Substitutions in a minibinder against a LysR family transcriptional regulator

The target, a LysR family transcriptional regulator: MKNYSRATTGIDLNLIPVFIEIVRCGSMAKASLRLEMSRPAVSLALKRFNQLFDEPLFYRKGLYLEPTEKALDLTRSLEILMGEIHDNIAGVNSARNKAPTQNVPERENIMPRSEPTL

The starting design, an 85-residue minibinder: MNVFEAYDNVFSNYSLADEMLDFLIKLLMLIGIRRGEKEEAIRVLRKVLKKYGKDEGFLDMFREIVEQVGDEDYRRFFEDYVANN

Predicted starting complex, target first:
Amino acid sequence: MKNYSRATTGIDLNLIPVFIEIVRCGSMAKASLRLEMSRPAVSLALKRFNQLFDEPLFYRKGLYLEPTEKALDLTRSLEILMGEIHDNIAGVNSARNKAPTQNVPERENIMPRSEPTL
Amino acid sequence: MNVFEAYDNVFSNYSLADEMLDFLIKLLMLIGIRRGEKEEAIRVLRKVLKKYGKDEGFLDMFREIVEQVGDEDYRRFFEDYVANN
């Protein structure tokens, strides 16, 4: 029933790191600072990310959004997938696959790729 | 948890929008090629087809991904699935 051909036109890969950072920081405000994105940009990215799933990933607790248990489990899976994507790209450009065991924190910081104005 | 188990978890335990399905299936195939582990990728893809393969629109998307990736093992796998379902 769905038009899957049109769905192949693209996904913004930056949505995944934004989601992960929001879960890690516990707030969109902290995530926006770490990602060096405006708060409206982070909010829009999270809204778009939630549209990739047909179920709620956050719930409101007082004035804050909190991840569901499924969102926490999803984050763990996505972190593994994102790490493999980086290693796959690095392996294409390198004769020897360098494991990022010592330098992982810098690899998780995607701020250099976020906005061209910086 | 290894990368193929992570894919299996996401496909199995979440309701995914079409563009996320397309993206993850394509990446899983490419990682299987890159790591020389297409059998593990196919094991996960078989479960994906079991979950979504009754939908003709999904099968059209899957076929397109197989064609884009261009790998003979995935093509054979998909053709066998279609022939038996």

The site combines hydrophobic target residues, including I11, L52, F53, L74, I80, L81 and I85, with polar ones such as D54, E55, D73, S77 and E84. It extends along the target's N-terminal loop to Y4, A7 and T8. The binder meets it mainly with helices 1 and 2, the loop between them, and part of helix 4.

All structures and outcomes here are computed predictions, and none has been confirmed by experiment. Each variant is made from the incumbent, the best design so far, and compared with it. Substitutions are always in the binder.

Does D to P at position 18 leave binding intact?

Prediction: Yes, and it improves it. At the start of helix 2, aspartate lies against target Y4 and A7, whereas proline meets target K2, N3 and Y4. Proline suits a helix's first turn, though removing the negative charge may matter more. This variant becomes the incumbent.

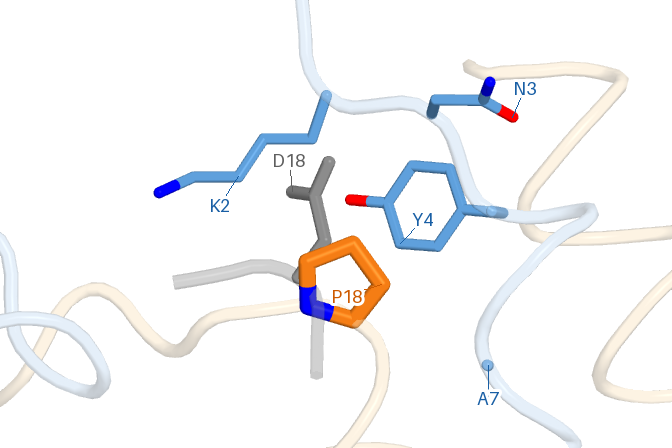
D to P at position 18, with the old side chain gray, the new one orange, and target K2, N3, Y4 and A7 blue. Each close-up shows one of several predicted models, with close polar atoms joined by dashes; the text goes by what most predictions agree on, which may be fewer bonds.

In what direction, if any, would Y to R at position 7 move binding?

Prediction: Downward. Both side chains reach target L81 from helix 1, but charged arginine is probably a poorer partner for leucine than an aromatic ring is. Binder S15 also loses its backbone hydrogen bond with target D54.

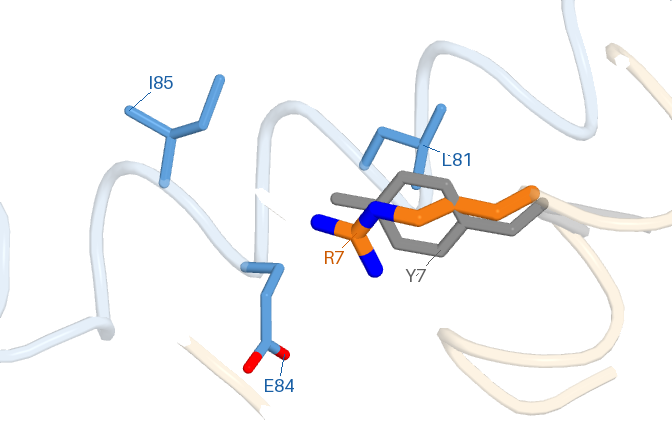
Y to R at position 7, with target L81, E84 and I85.

Is binding tighter, looser or the same with A to S at position 17?

Prediction: Looser. This loop residue keeps its backbone hydrogen bond with target L52, and serine adds another to that backbone. However, binder Y14 loses contact with target F53, and binder E19 with target I11. The added bond may not repay the cost of taking a hydroxyl out of water.

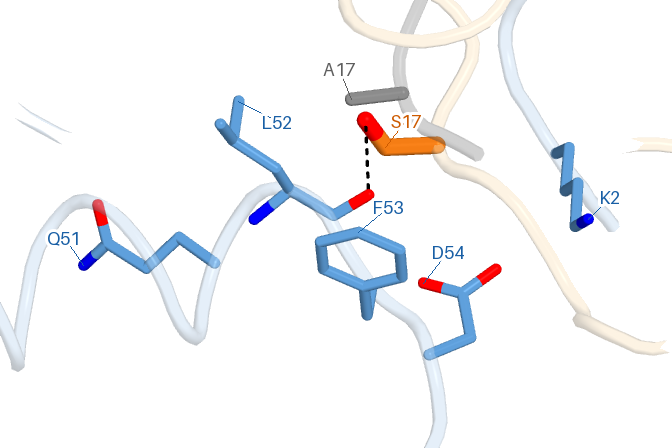
A to S at position 17, with target L52, F53 and D54.

Does L to P at position 16 retain, exceed or fall short of the incumbent's binding?

Prediction: Exceeds it. Both residues rest against target F53, and binder S15 loses its packing with target D54, so contacts do not explain the gain. Proline may stiffen the loop in a useful shape. It is carried forward.

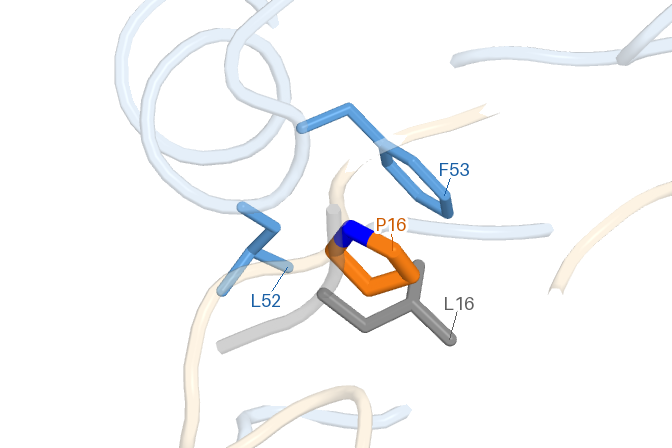
L to P at position 16, with target L52 and F53.

Do P to F at position 18 and G to W at position 57 together leave binding intact?

Prediction: No, they impair it. Proline touches target N3 and Y4, and the helix 4 glycine grazes that tyrosine, but neither aromatic replacement finds a steady contact. The binder shifts, and its D55 and F58 lose target Y4. Added bulk may be responsible, but neither substitution can be singled out.

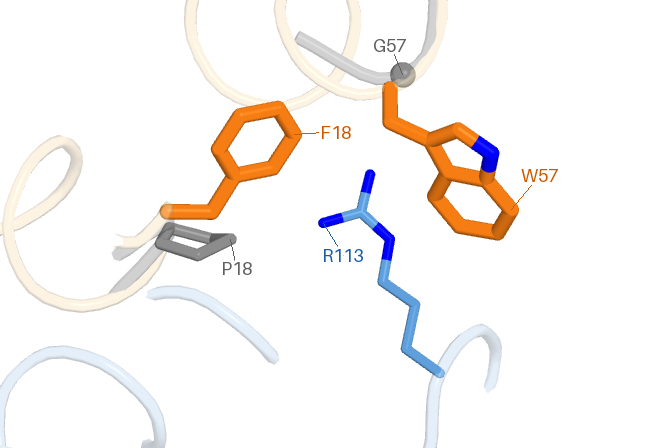
P to F at position 18 and G to W at position 57, with target R113 and the old binder overlaid on the new pose.

Which way, if any, would N to V at position 2 move binding?

Prediction: It stays put. Valine settles against target I80, which asparagine only brushes, while binder M1 loses target R76, S77 and I80. The binder's N-terminus seems to trade contacts, and the incumbent stands.

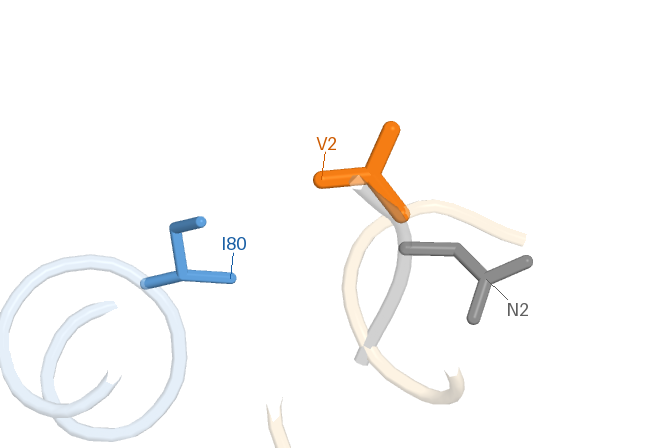
N to V at position 2, with target I80.

Is binding tighter, looser or the same with A to I at position 17 plus D to V at position 55?

Prediction: Looser. Isoleucine keeps alanine's backbone bond to target L52 and also reaches target Q51 and F53, but binder E19 loses target L52. In another loop, valine only skims target Y4, where aspartate makes firmer contact. Either substitution could carry the cost.

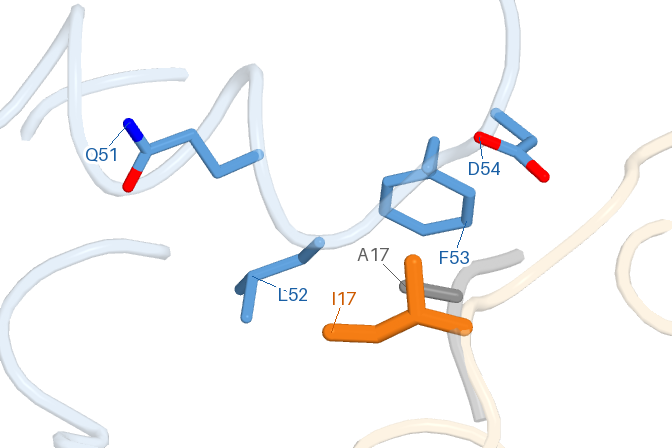
A to I at position 17, with target Q51, L52 and F53.

Does F to R at position 58 retain, exceed or fall short of the incumbent's binding?

Prediction: Falls short of it. Phenylalanine in helix 4 lies against target Y4, while arginine has no stable partner. Binder P18, D55 and M61 lose that tyrosine too, suggesting that a long, charged side chain disrupts the whole patch.

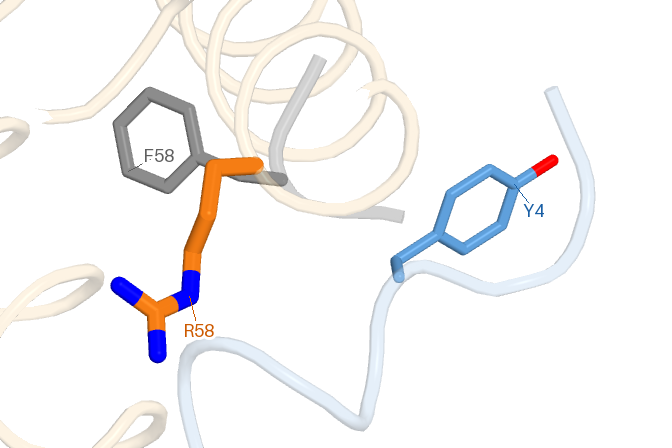
F to R at position 58, with target Y4.

Do Y to H at position 14 and E to Q at position 19 together leave binding intact?

Prediction: Yes, and they improve it greatly. In the loop, histidine keeps tyrosine's hydrogen bond to target D73 and exchanges bonds to the backbone of target K70 and L74 for one to target E55. In helix 2, glutamine touches target I11 and L52 as glutamate does, but brings no charge to these hydrophobic residues. Either could explain the gain, and both are carried forward.

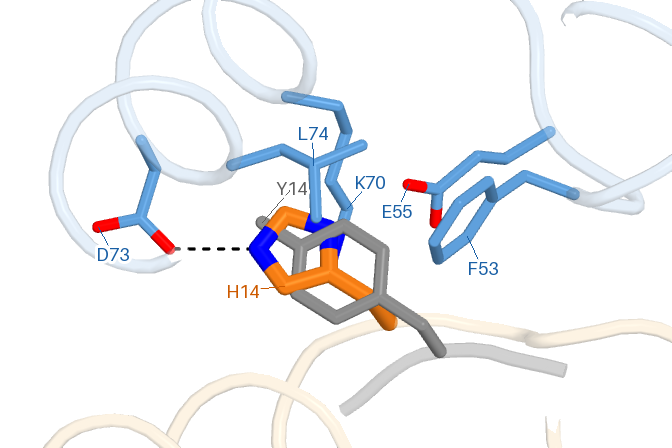
Y to H at position 14, with target F53, E55, K70, D73 and L74.

In what direction, if any, would R to A at position 34 move binding?

Prediction: No direction; it holds steady. Arginine reaches target N88 from helix 2 and alanine does not, so that contact appears dispensable. The incumbent keeps arginine.

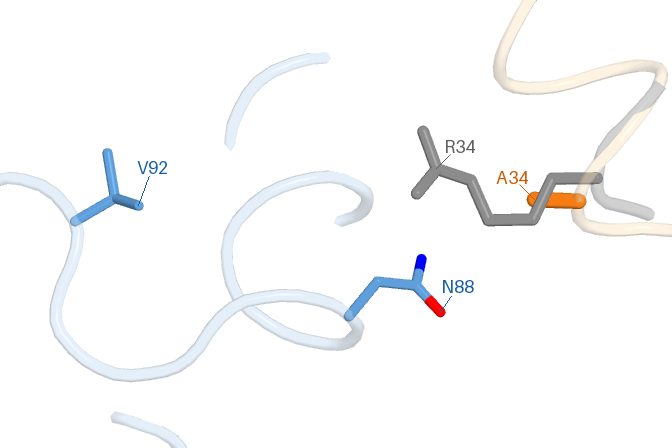
R to A at position 34, with target N88 and V92.

Is binding tighter, looser or the same with P to I at position 18?

Prediction: About the same. Isoleucine gives up proline's contact with target Y4, and binder M61 loses it too. This suggests that proline's earlier benefit owes more to removing aspartate than to its own contacts. Proline stays.

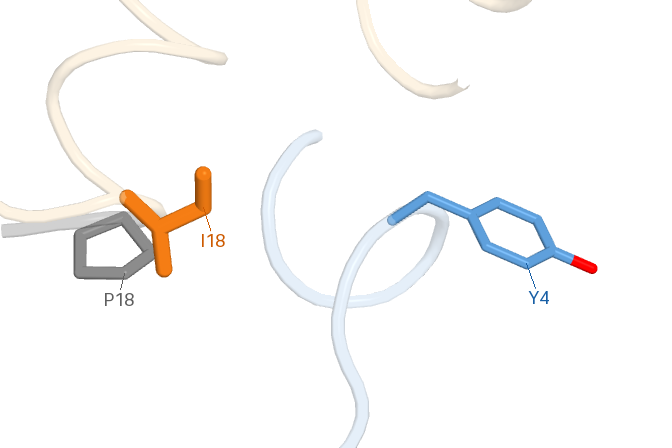
P to I at position 18, with target Y4.

Does R to K at position 34 retain, exceed or fall short of the incumbent's binding?

Prediction: Retains it. Lysine preserves the charge but scarcely reaches arginine's partner, target N88. As with alanine, the position seems tolerant, and the incumbent is unchanged.

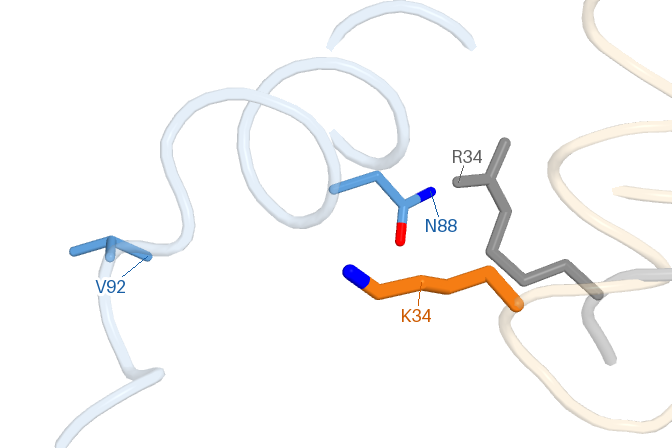
R to K at position 34, with target N88 and V92.

Does M to L at position 20 leave binding intact?

Prediction: No, it impairs binding. From helix 2, methionine spans target I11, L52 and F53, whereas leucine loses target I11. Both are hydrophobic, so methionine's longer, more flexible chain probably makes the difference.

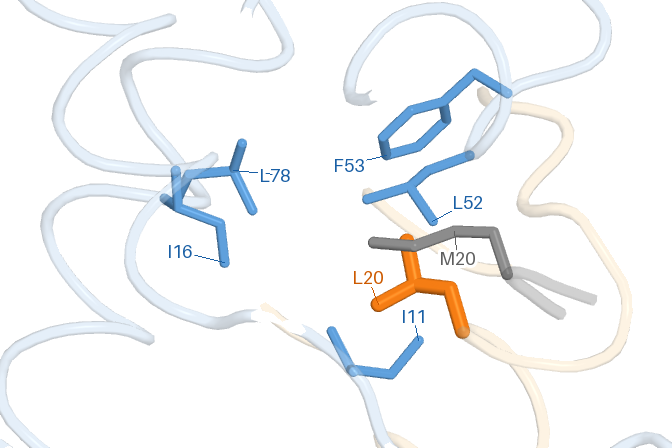
M to L at position 20, with target I11, L52 and F53.

Which way, if any, would S to A at position 15 move binding?

Prediction: It stays put. Both loop residues hydrogen-bond to target D54 and E55 through their backbone, which likely explains why the hydroxyl is expendable. The incumbent keeps serine.

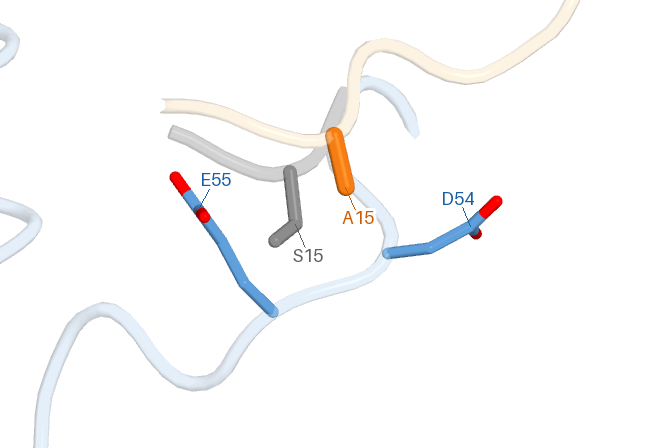
S to A at position 15, with target D54 and E55.

Is binding tighter, looser or the same with N to M at position 9?

Prediction: Looser. Asparagine in helix 1 hydrogen-bonds to target D73 and S77, while methionine merely grazes them. This polar spot appears to need a hydrogen-bonding partner.

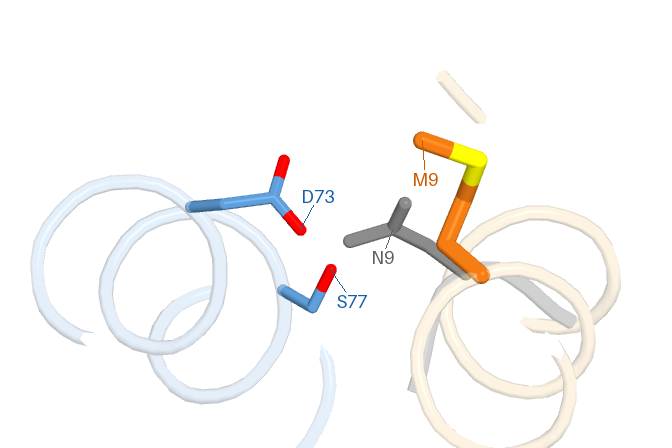
N to M at position 9, with target D73 and S77.

Does D to A at position 22 plus I to T at position 31 retain, exceed or fall short of the incumbent's binding?

Prediction: Exceeds it. Both sit in helix 2. Alanine nestles against target A7 and T8, where aspartate hardly reaches the threonine. At position 31, threonine keeps isoleucine's contact with target E84 and adds a hydrogen bond. Binder Q19 also moves from target I11 and L52 to target A7. Each substitution plausibly suits its neighbors better, but their shares are unknown. Both are carried forward.

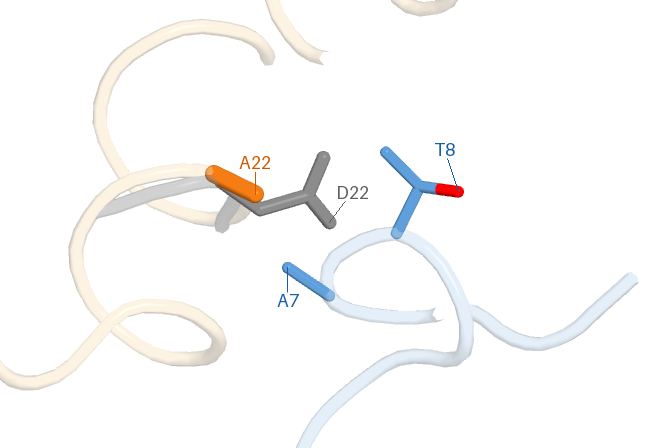
D to A at position 22, with target A7 and T8 and the old binder overlaid on the new pose.

Does H to S at position 14 leave binding intact?

Prediction: Yes, essentially untouched. Serine keeps only the contact with target F53, losing the hydrogen bonds to target E55 and D73. Those bonds may matter little, or new contacts may compensate, as binder S15 leans on target E55 and binder L30 on target L118. Histidine stays.

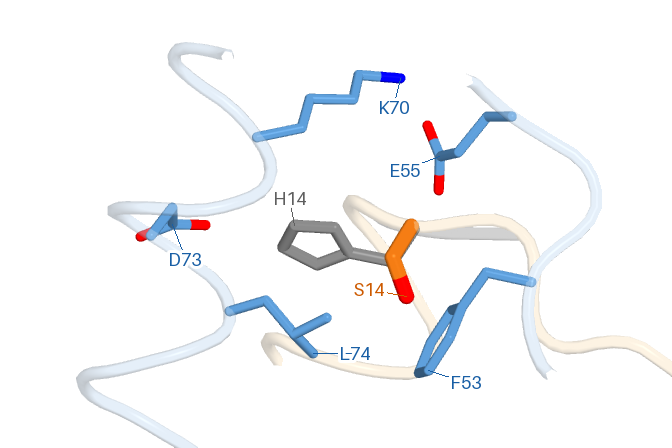
H to S at position 14, with target F53, E55 and D73.

In what direction, if any, would F to A at position 58 move binding?

Prediction: Neither up nor down. Alanine still touches target Y4, so arginine's earlier cost probably reflects its charge or length more than the missing ring. The incumbent keeps phenylalanine.

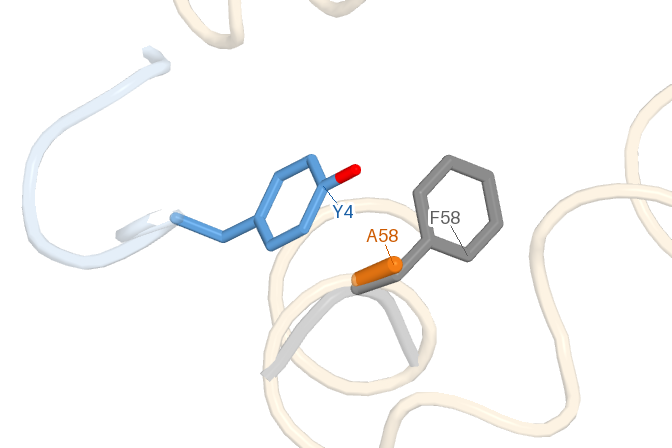
F to A at position 58, with target Y4.

Is binding tighter, looser or the same with A to E at position 17 plus R to K at position 35?

Prediction: About the same. Glutamate keeps the backbone bond to target L52 and gains a salt bridge with target K2, but sits near the like charge of target D54. In helix 2, lysine loses arginine's salt bridge with target E84. Gains and losses may cancel, and neither substitution is kept.

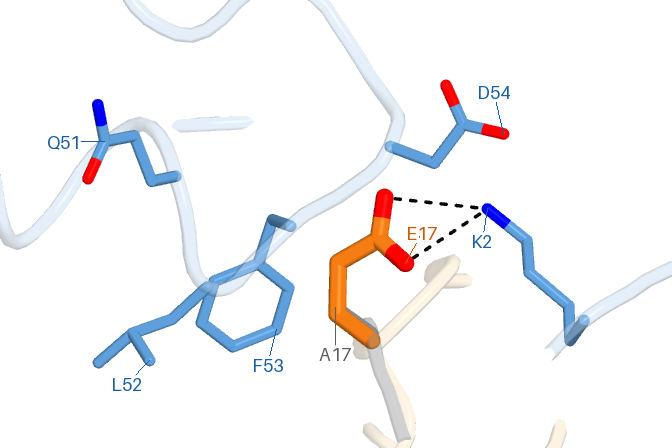
A to E at position 17, with target K2, L52 and D54.

The best design overall: MNVFEAYDNVFSNHSPAPQMLAFLIKLLMLTGIRRGEKEEAIRVLRKVLKKYGKDEGFLDMFREIVEQVGDEDYRRFFEDYVANN

It carries Y to H at position 14, L to P at 16, D to P at 18, E to Q at 19, D to A at 22 and I to T at 31. Its interface is modelled with confidence, and its predicted binding is far better than that of the start.

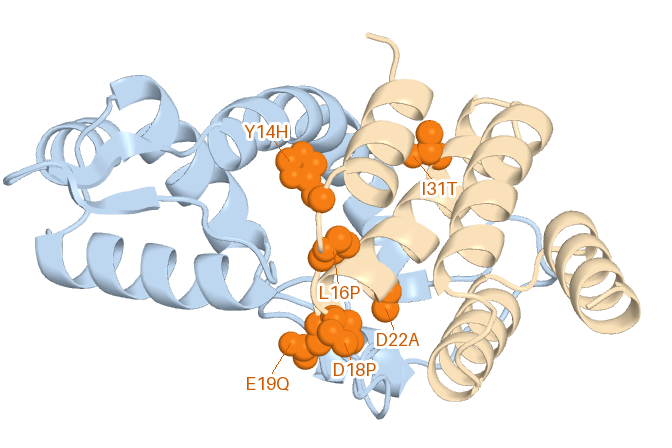
The final complex, with the target pale blue, the binder pale orange, and side chains that differ from the start as orange spheres.

Against this target, the predictions favor a long, flexible hydrophobic residue at binder position 20, reaching target I11, L52 and F53, and tyrosine over arginine at 7, beside target L81. They favor a hydrogen-bonding side chain at 9 for target D73 and S77, and proline at 16 in a loop whose backbone pairs with target L52 and D54. The better designs replace the acidic residues at 18, 19 and 22 with neutral ones, and carry histidine at 14 and threonine at 31, although only the change at 18 is shown to help on its own.

Binder positions 2, 14, 15 and 34 appear to allow some variation. The predictions argue against serine at 17, leucine at 20, methionine at 9, and substitutions that disturb the patch around target Y4, such as arginine at 58 or large aromatics at 18 and 57 together.